Side-chain swaps in a minibinder against S-adenosylmethionine decarboxylase

The target was S-adenosylmethionine decarboxylase from Acidaminococcus, with the sequence: MIGEGTQIALDMYRCVETVIQDPIQIETILKECMDRFSVEALHFYLDEDPDEGSLVFTVPVKGGHIILRVCERFGYAGLDIMNMNGDFIPEELGIAIRKEIGPDQSKMTVIKRGDFGNIQDMKPRRQKMVKPMRRAKNAGVKLKNFMLKK

The minibinder began as: DSSYDVRLETDLYTNEDGQLAYDIRVYIDDEEVEFTYVSDSDDVLVTYEIDGDNVTIYIYDYDNDKEHVYTFPFDRDR

Co-folded model of the target and the binder:
């Protein structure tokens, strides 16, 4: 839908240890919750952040993405869901995932995305063109003189 | 005709009485509307809509089959 996408950031604290320590279980939760809302993954990536030992699940979907970062040591899971095409509600998917992750406390932030004011805002801006100068002749002078164009 | 930054924050926690509580905040630039909704459900959807100088907050409590609607004015000119 042109005019409004939705993105959430969901912070989950004091998550169930047996869930967040198991990347296979987390993958199952993500896939089963996505299936419930008919959200199809374009790809499904799992990476480890070596600095913290965090797991990062990255799931591009049509019109958006799902990203889940899990830090087992802190009992924390951070979930980002964005949908620009309106074929599912990011808040509802986030709530379903939260119920399976089992935080003791959570904070969900919701923002609107891609709110075009009019059709003229729906095209790229052309880069301003600087008239070509003969580079061999004026390159050094042009660098020192750029302030004069202000 | 002016742009503004909007976000909705909902904190879910267990209050002193052992009930689930939702602290709901809408920020519109530097303005803030805040209140608390208490429910026995962890399946509550909170959304908002801005119309002119009013923000309307919708609370859908699916387990209790309830909908709540709250409308608040805000000041756009800062």

All structures and effects on binding described here came from computation, not from experiment.

The first variant made the swap L8I in the starting design, which served as the baseline. Leu8, in the binder's first strand, formed a backbone hydrogen bond with the target's Val110 and rested against it. The variant ranked worse. Ile8 kept the hydrogen bond but lost the packing, which suggested that a side chain branching closer to the backbone reached the valine less well.

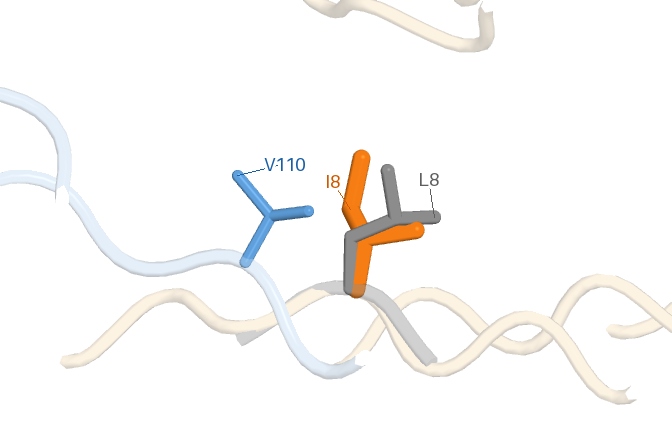
The L8I swap beside target Val110, with the old side chain gray, the new one orange and the target residue blue. In every panel, a dashed line is a polar contact in that particular model; the text follows the consensus of the predictions, so the two can differ.

D11R and L12I changed the same strand, where Asp11 lay against the target's Lys107 and Leu12 paired its backbone with the target's Ser106. This design ranked worse than the baseline. Ile12 preserved the pairing, but Arg11 brought a positive charge up to Lys107, and the binder's Glu9 lost its salt bridge to that lysine. Repulsion probably outweighed gains elsewhere, including a hydrogen bond from binder Thr47 to target Glu91, although neither swap was tested alone.

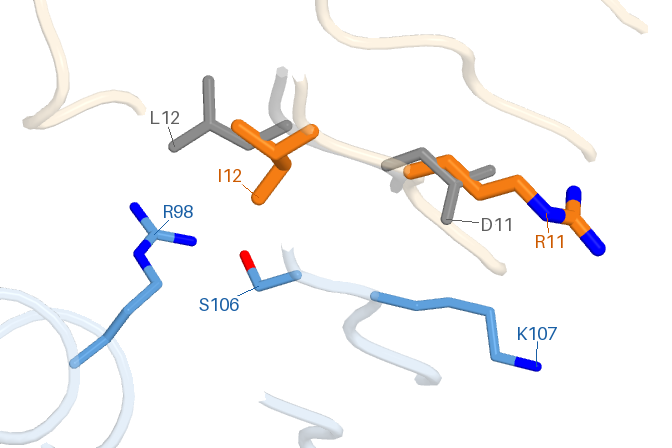
L12I and D11R, with target residues Arg98, Ser106 and Lys107.

L8V was combined with T10K, replacing the leucine beside target Val110 and a first-strand threonine whose backbone bonded to target Met108. The result ranked far worse, and the binder could not be placed reliably on the target. A shorter side chain at position 8 or a charge near the hydrophobic methionine could have been responsible.

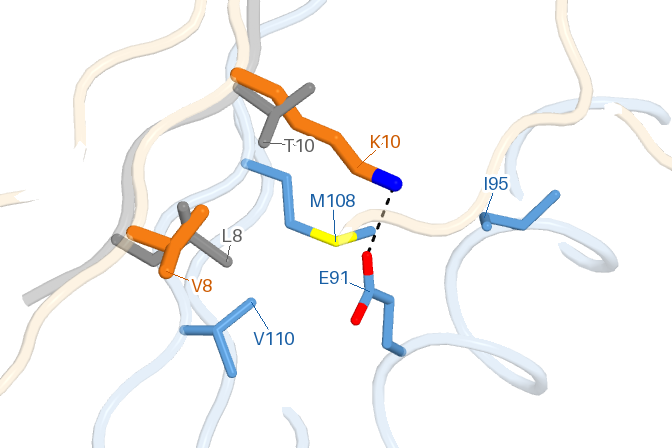
T10K and L8V, with target residues Glu91, Ile95, Met108 and Val110.

Another variant carried E9D, R25Q, V46I and Y62M. The binder's Glu9 lay against target Lys107 and Thr109, forming a salt bridge with the lysine, while its second-strand Arg25 held a like charge near that lysine. Its fourth-strand Val46 grazed target Glu91, and its loop residue Tyr62 hydrogen-bonded to target Glu92. The combination ranked worse. Asp9 kept the salt bridge and added a hydrogen bond to Thr109, Gln25 had no stable contact, and Ile46 remained marginal. Met62 met target Ile95 but gave up the bond to Glu92, a possible cost among otherwise benign-looking changes.

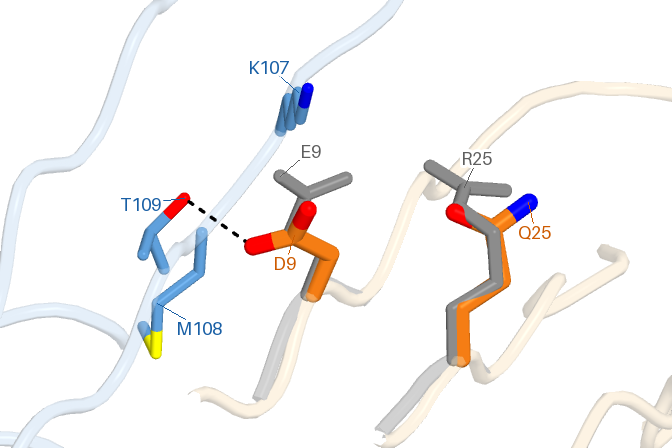
E9D and R25Q, with target residues Lys107, Met108 and Thr109.

D43P and L45I lay opposite the target's helix. The binder's loop residue Asp43 brushed target Ile95 and Lys99, and its fourth-strand Leu45 sat against target Glu91 and Glu92. The pair ranked far worse, leaving no dependable model of the complex. Proline restricts the backbone and may have distorted the loop leading into the strand.

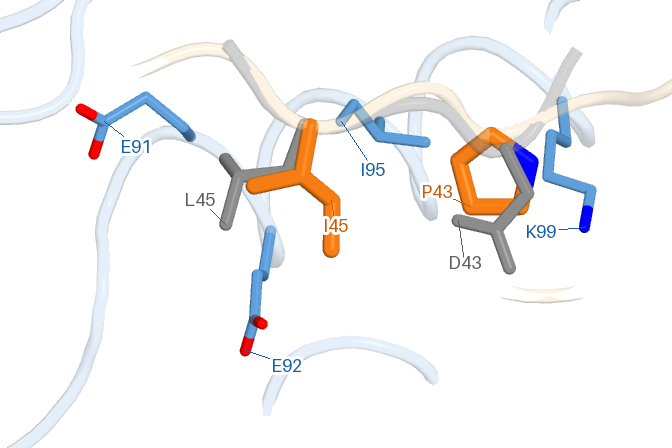
L45I and D43P, overlaid on the baseline pose, with target Glu91, Glu92, Ile95 and Lys99.

D11Y, D42H, V46L and Y48Q were introduced together. Binder Asp11 contacted target Lys107, and the loop residue Asp42 had a backbone hydrogen bond to target Arg98 and leaned on target Lys99. In the binder's fourth strand, Val46 skimmed target Glu91 and Tyr48 lay against target Lys112. This variant ranked far worse, and its position on the target was uncertain. Removing acidic residues from a lysine-rich surface may have contributed, but no single swap could be blamed.

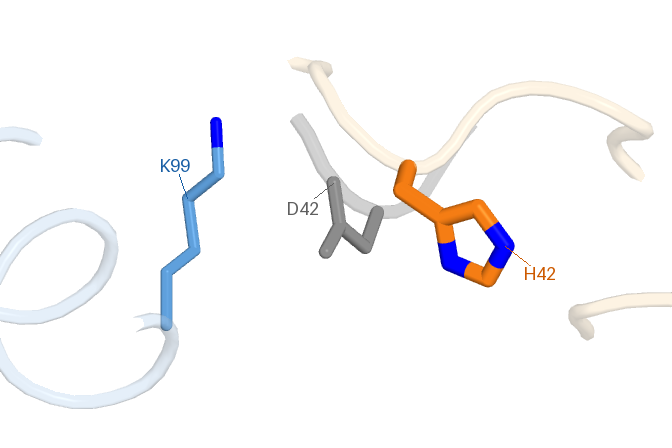
D42H, overlaid on the baseline pose, with target Lys99.

R7K and L8F altered first-strand neighbours that rested on the target's Thr109 and Val110, respectively. Together they ranked worse. Lys7 scarcely reached Thr109, whereas Phe8 retained the backbone bond and the packing, and binder Tyr48 also came against Val110. Either the weaker contact at position 7 or the fit of the aromatic ring might have accounted for the decline.

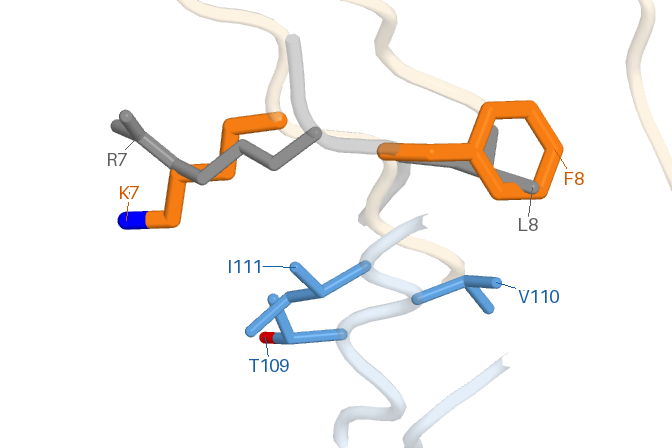
L8F and R7K, with target residues Thr109, Val110 and Ile111.

E9W and Y48R replaced the glutamate that contacted target Lys107 and Thr109 and the tyrosine that lay on target Lys112. The design ranked worse. Trp9 still touched Lys107 but could not form a salt bridge, and Arg48 made only glancing contacts. The lost charge pairing was a likely cost, which a new hydrogen bond from binder Asp11 to target Gln105 apparently did not offset.

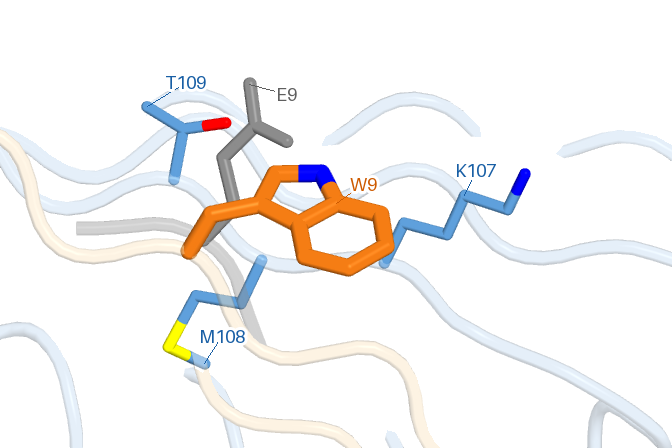
E9W, with target residues Lys107, Met108 and Thr109.

L8W, D11Y, L45R and T47N spanned the first and fourth strands. On the target, Val110 had been met by the binder's Leu8, Lys107 by its Asp11, and Glu91 and Glu92 by its Leu45, with its Thr47 just reaching Glu91. The variant ranked far worse, and no trustworthy arrangement of the two chains emerged. Large rings may have crowded the strand pairing, though the effects could not be separated.

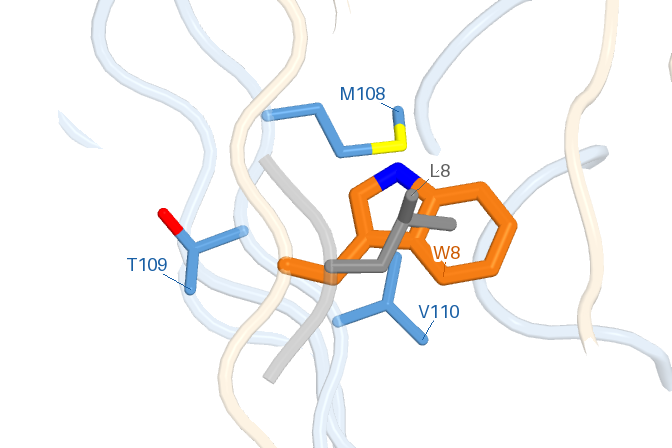
L8W, overlaid on the baseline pose, with target Met108, Thr109 and Val110.

L8F was then made alone, again replacing the leucine against target Val110. It ranked worse. Phe8 kept its backbone bond and packing, and binder Tyr48 joined it at Val110, but binder Arg7 left target Thr109 and approached the positive charge of target Lys107. The ring thus seemed to unsettle its neighbours, and it carried a penalty even without R7K.

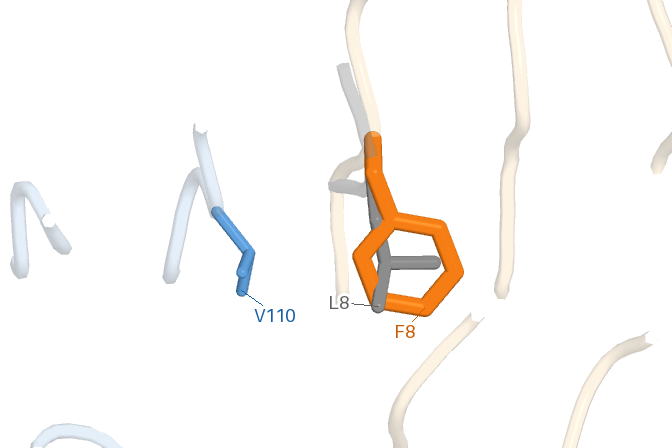
L8F, with target residue Val110.

The next variant held L12F, D43Y, L45I and T47D. Binder Leu12 was backbone-bonded to target Ser106 and binder Leu45 lay on target Glu91 and Glu92, while binder Asp43 and Thr47 only skirted the target's helix. It ranked worse. Nevertheless, Phe12 gained contact with target Arg98, and Tyr43 and Ile45 both settled against target Ile95. Asp47 had no lasting contact and may have been repelled by Glu91. Since Ile45 was accommodated here, proline became the likelier cause of the earlier result with D43P and L45I.

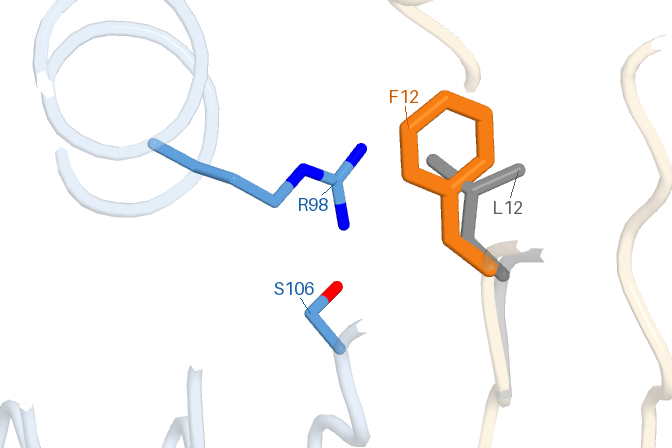
L12F, with target residues Arg98 and Ser106.

D43N and Y48R exchanged the loop aspartate that lightly touched target Ile95 and Lys99 and the tyrosine against target Lys112. The variant ranked about the same, so the starting design remained the baseline. Asn43 just reached Ile95 and Arg48 just reached Lys112. The tyrosine's packing therefore appeared dispensable, which pointed to E9W as the costlier swap when it had accompanied Y48R.

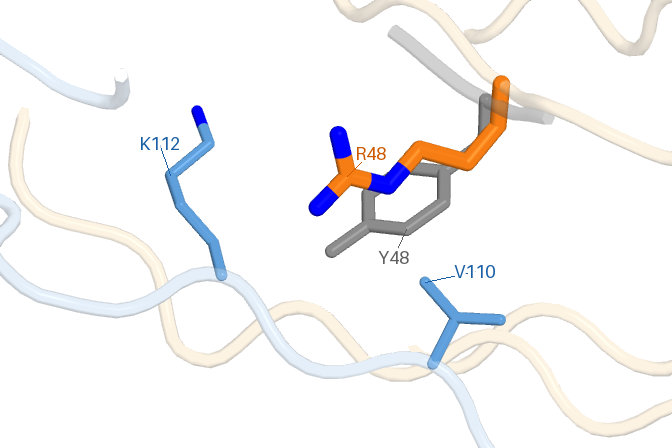
Y48R, with target residues Val110 and Lys112.

H68T changed a histidine in the binder's sixth strand that had no stable contact with the target. This variant ranked better and became the baseline. Thr68 also stayed out of contact, but binder Arg7 gained packing against target Ile111 while binder Tyr48 lost its own against target Lys112. Threonine suits β-strands, so an indirect effect through the binder's sheet was plausible, though the contacts did not establish it.

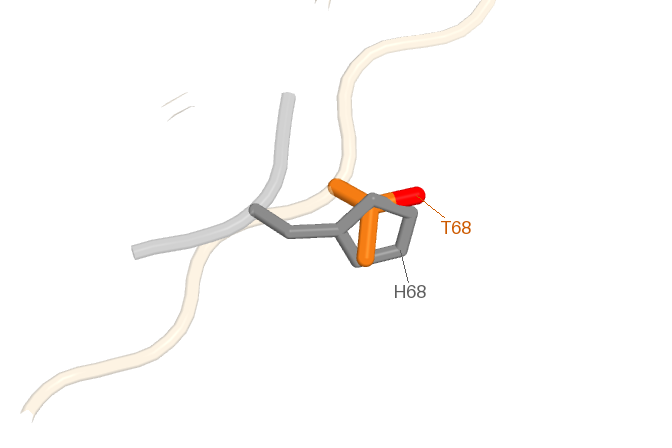
H68T, with no target residue near enough to be drawn.

S3K and T10I were added to that baseline. Binder Ser3 sat in a loop without lasting target contact, and binder Thr10 shared a backbone hydrogen bond with target Met108. The pair ranked better, and both swaps were carried forward. Lys3 remained free of the target and Ile10 kept the same bond, so the contacts offered no explanation. Isoleucine retains threonine's strand-favoring branch and may have suited the nonpolar methionine better, but its contribution was not isolated.

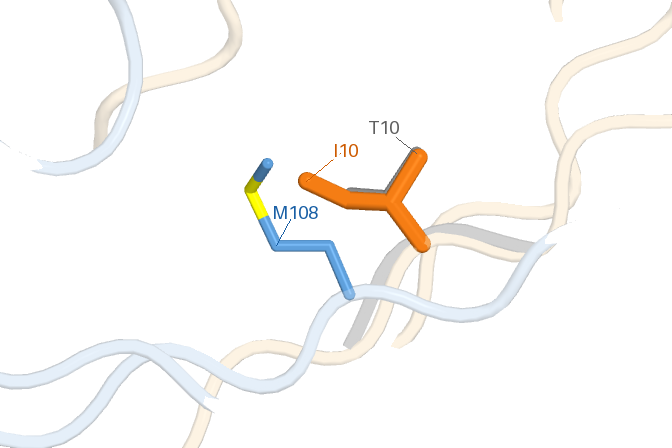
T10I, with target residue Met108.

D42E lengthened the acidic loop residue that had a backbone hydrogen bond to target Arg98 and rested on target Lys99. The ranking was essentially unchanged, and the swap was not kept. Glu42 preserved the bond but lost the packing, implying that close contact with Lys99 mattered little at this position.

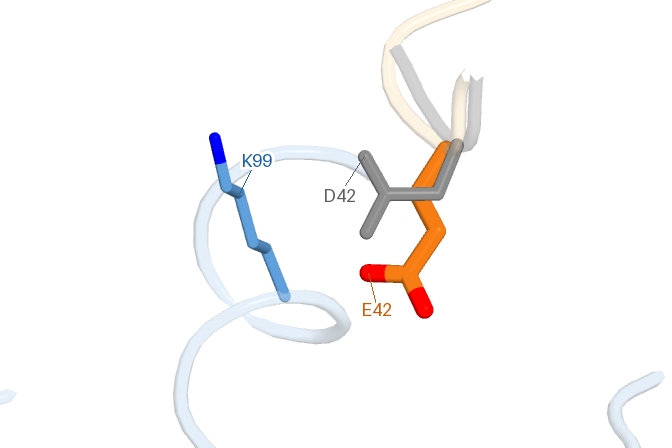
D42E, with target residue Lys99.

D11E and V44Y replaced the aspartate against target Lys107 and a fourth-strand valine that grazed target Ile95. The design ranked far worse and could not be positioned with confidence. Because the charge at position 11 was conserved, size was the likelier problem, whether the longer glutamate or the much bulkier tyrosine.

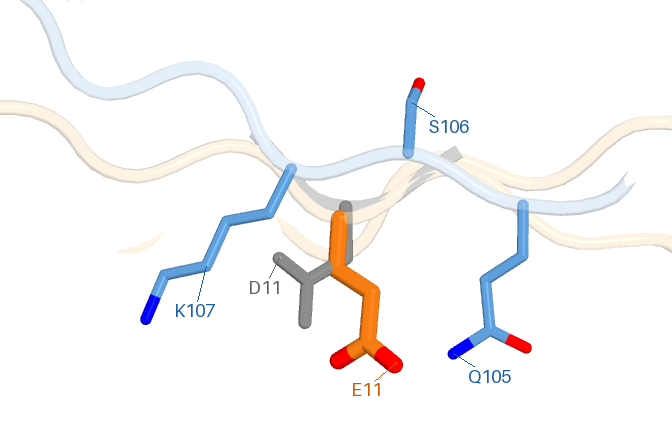
D11E, overlaid on the baseline pose, with target Gln105, Ser106 and Lys107.

D5N, V6T, D43N and R76P came as a group. The binder's loop residues Asp5 and Arg76 had no stable target contact, and its first-strand Val6 brushed target Val110 and Ile111. In this baseline, binder Asp43 lay against target Lys99 and formed a salt bridge with it. The variant ranked better and was adopted with all four swaps. Asn5 and Pro76 stayed out of contact, Thr6 grazed target Lys112, and Asn43 grazed target Ile95. The salt bridge disappeared, as did the packing of binder Arg7 on target Thr109 and binder Asp42 on Lys99. The contacts did not explain the gain, which might have arisen within the binder's own fold.

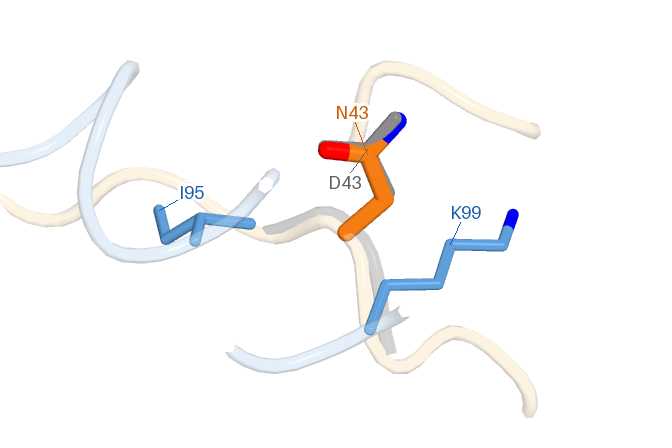
D43N, with target residues Ile95 and Lys99.

I10F, D11W, D42W and Y62K were applied together. The binder's Ile10 was backbone-bonded to target Met108, its Asp11 touched target Lys107, its Asp42 had the backbone bond to target Arg98, and its Tyr62 hydrogen-bonded to target Glu92. This design ranked far worse, with no reliable placement on the target. Several large aromatic groups may have obstructed the close approach of the chains, although the individual effects were unknown.

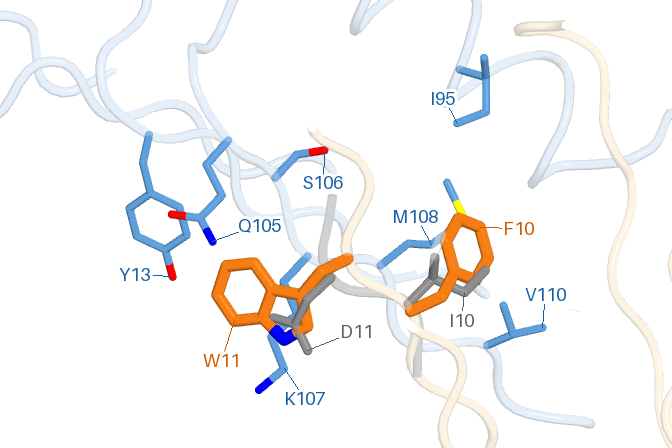
I10F and D11W, with target residues including Gln105, Ser106, Lys107 and Met108.

The best design overall carried S3K, D5N, V6T, T10I, D43N, H68T and R76P. It ranked far better than the starting design, and its interface was predicted with confidence. Its sequence was: DSKYNTRLEIDLYTNEDGQLAYDIRVYIDDEEVEFTYVSDSDNVLVTYEIDGDNVTIYIYDYDNDKETVYTFPFDPDR

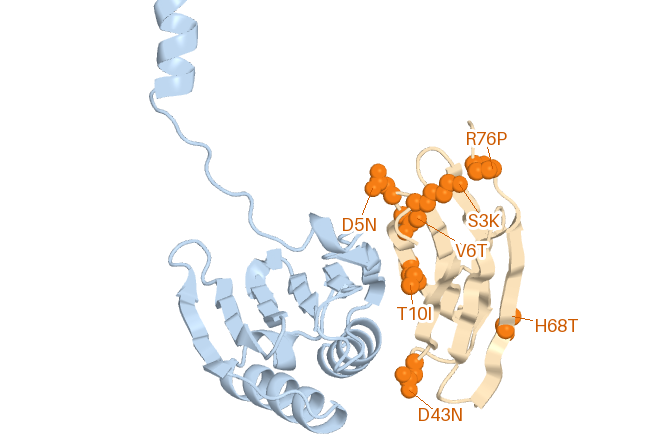
The final complex, with the target pale blue, the binder pale orange and side chains that differ from the start as orange spheres.

The predictions favored a binder that paired its first strand with the target's strand, through backbone bonds from binder positions 8, 10 and 12 to target Val110, Met108 and Ser106. Leucine was preferred at position 8 over both isoleucine and phenylalanine. Isoleucine at position 10 belonged to an improved variant, and leucine remained at position 12. Around target Lys107, the favored designs kept the binder's acidic Glu9 and Asp11, although neither was ever changed alone.

Against the target's helix, the favored designs retained the binder's aliphatic Leu45 beside target Glu91, Glu92 and Ile95, and its hydrogen-bonding Tyr62 at Glu92. Binder position 42 held its backbone bond to target Arg98 with either aspartate or glutamate, whereas the binder's salt bridge at position 43 and packing at position 48 appeared expendable.

Largely on the evidence of combined swaps, the predictions disfavored added positive charge near target Lys107, large aromatic groups along the pairing strand, proline at binder position 43 and possibly bulk at position 44. Extra contacts did not reliably improve predicted binding. The gains came with modest swaps, mostly outside the interface, that left the strand pairing and its acidic side chains intact.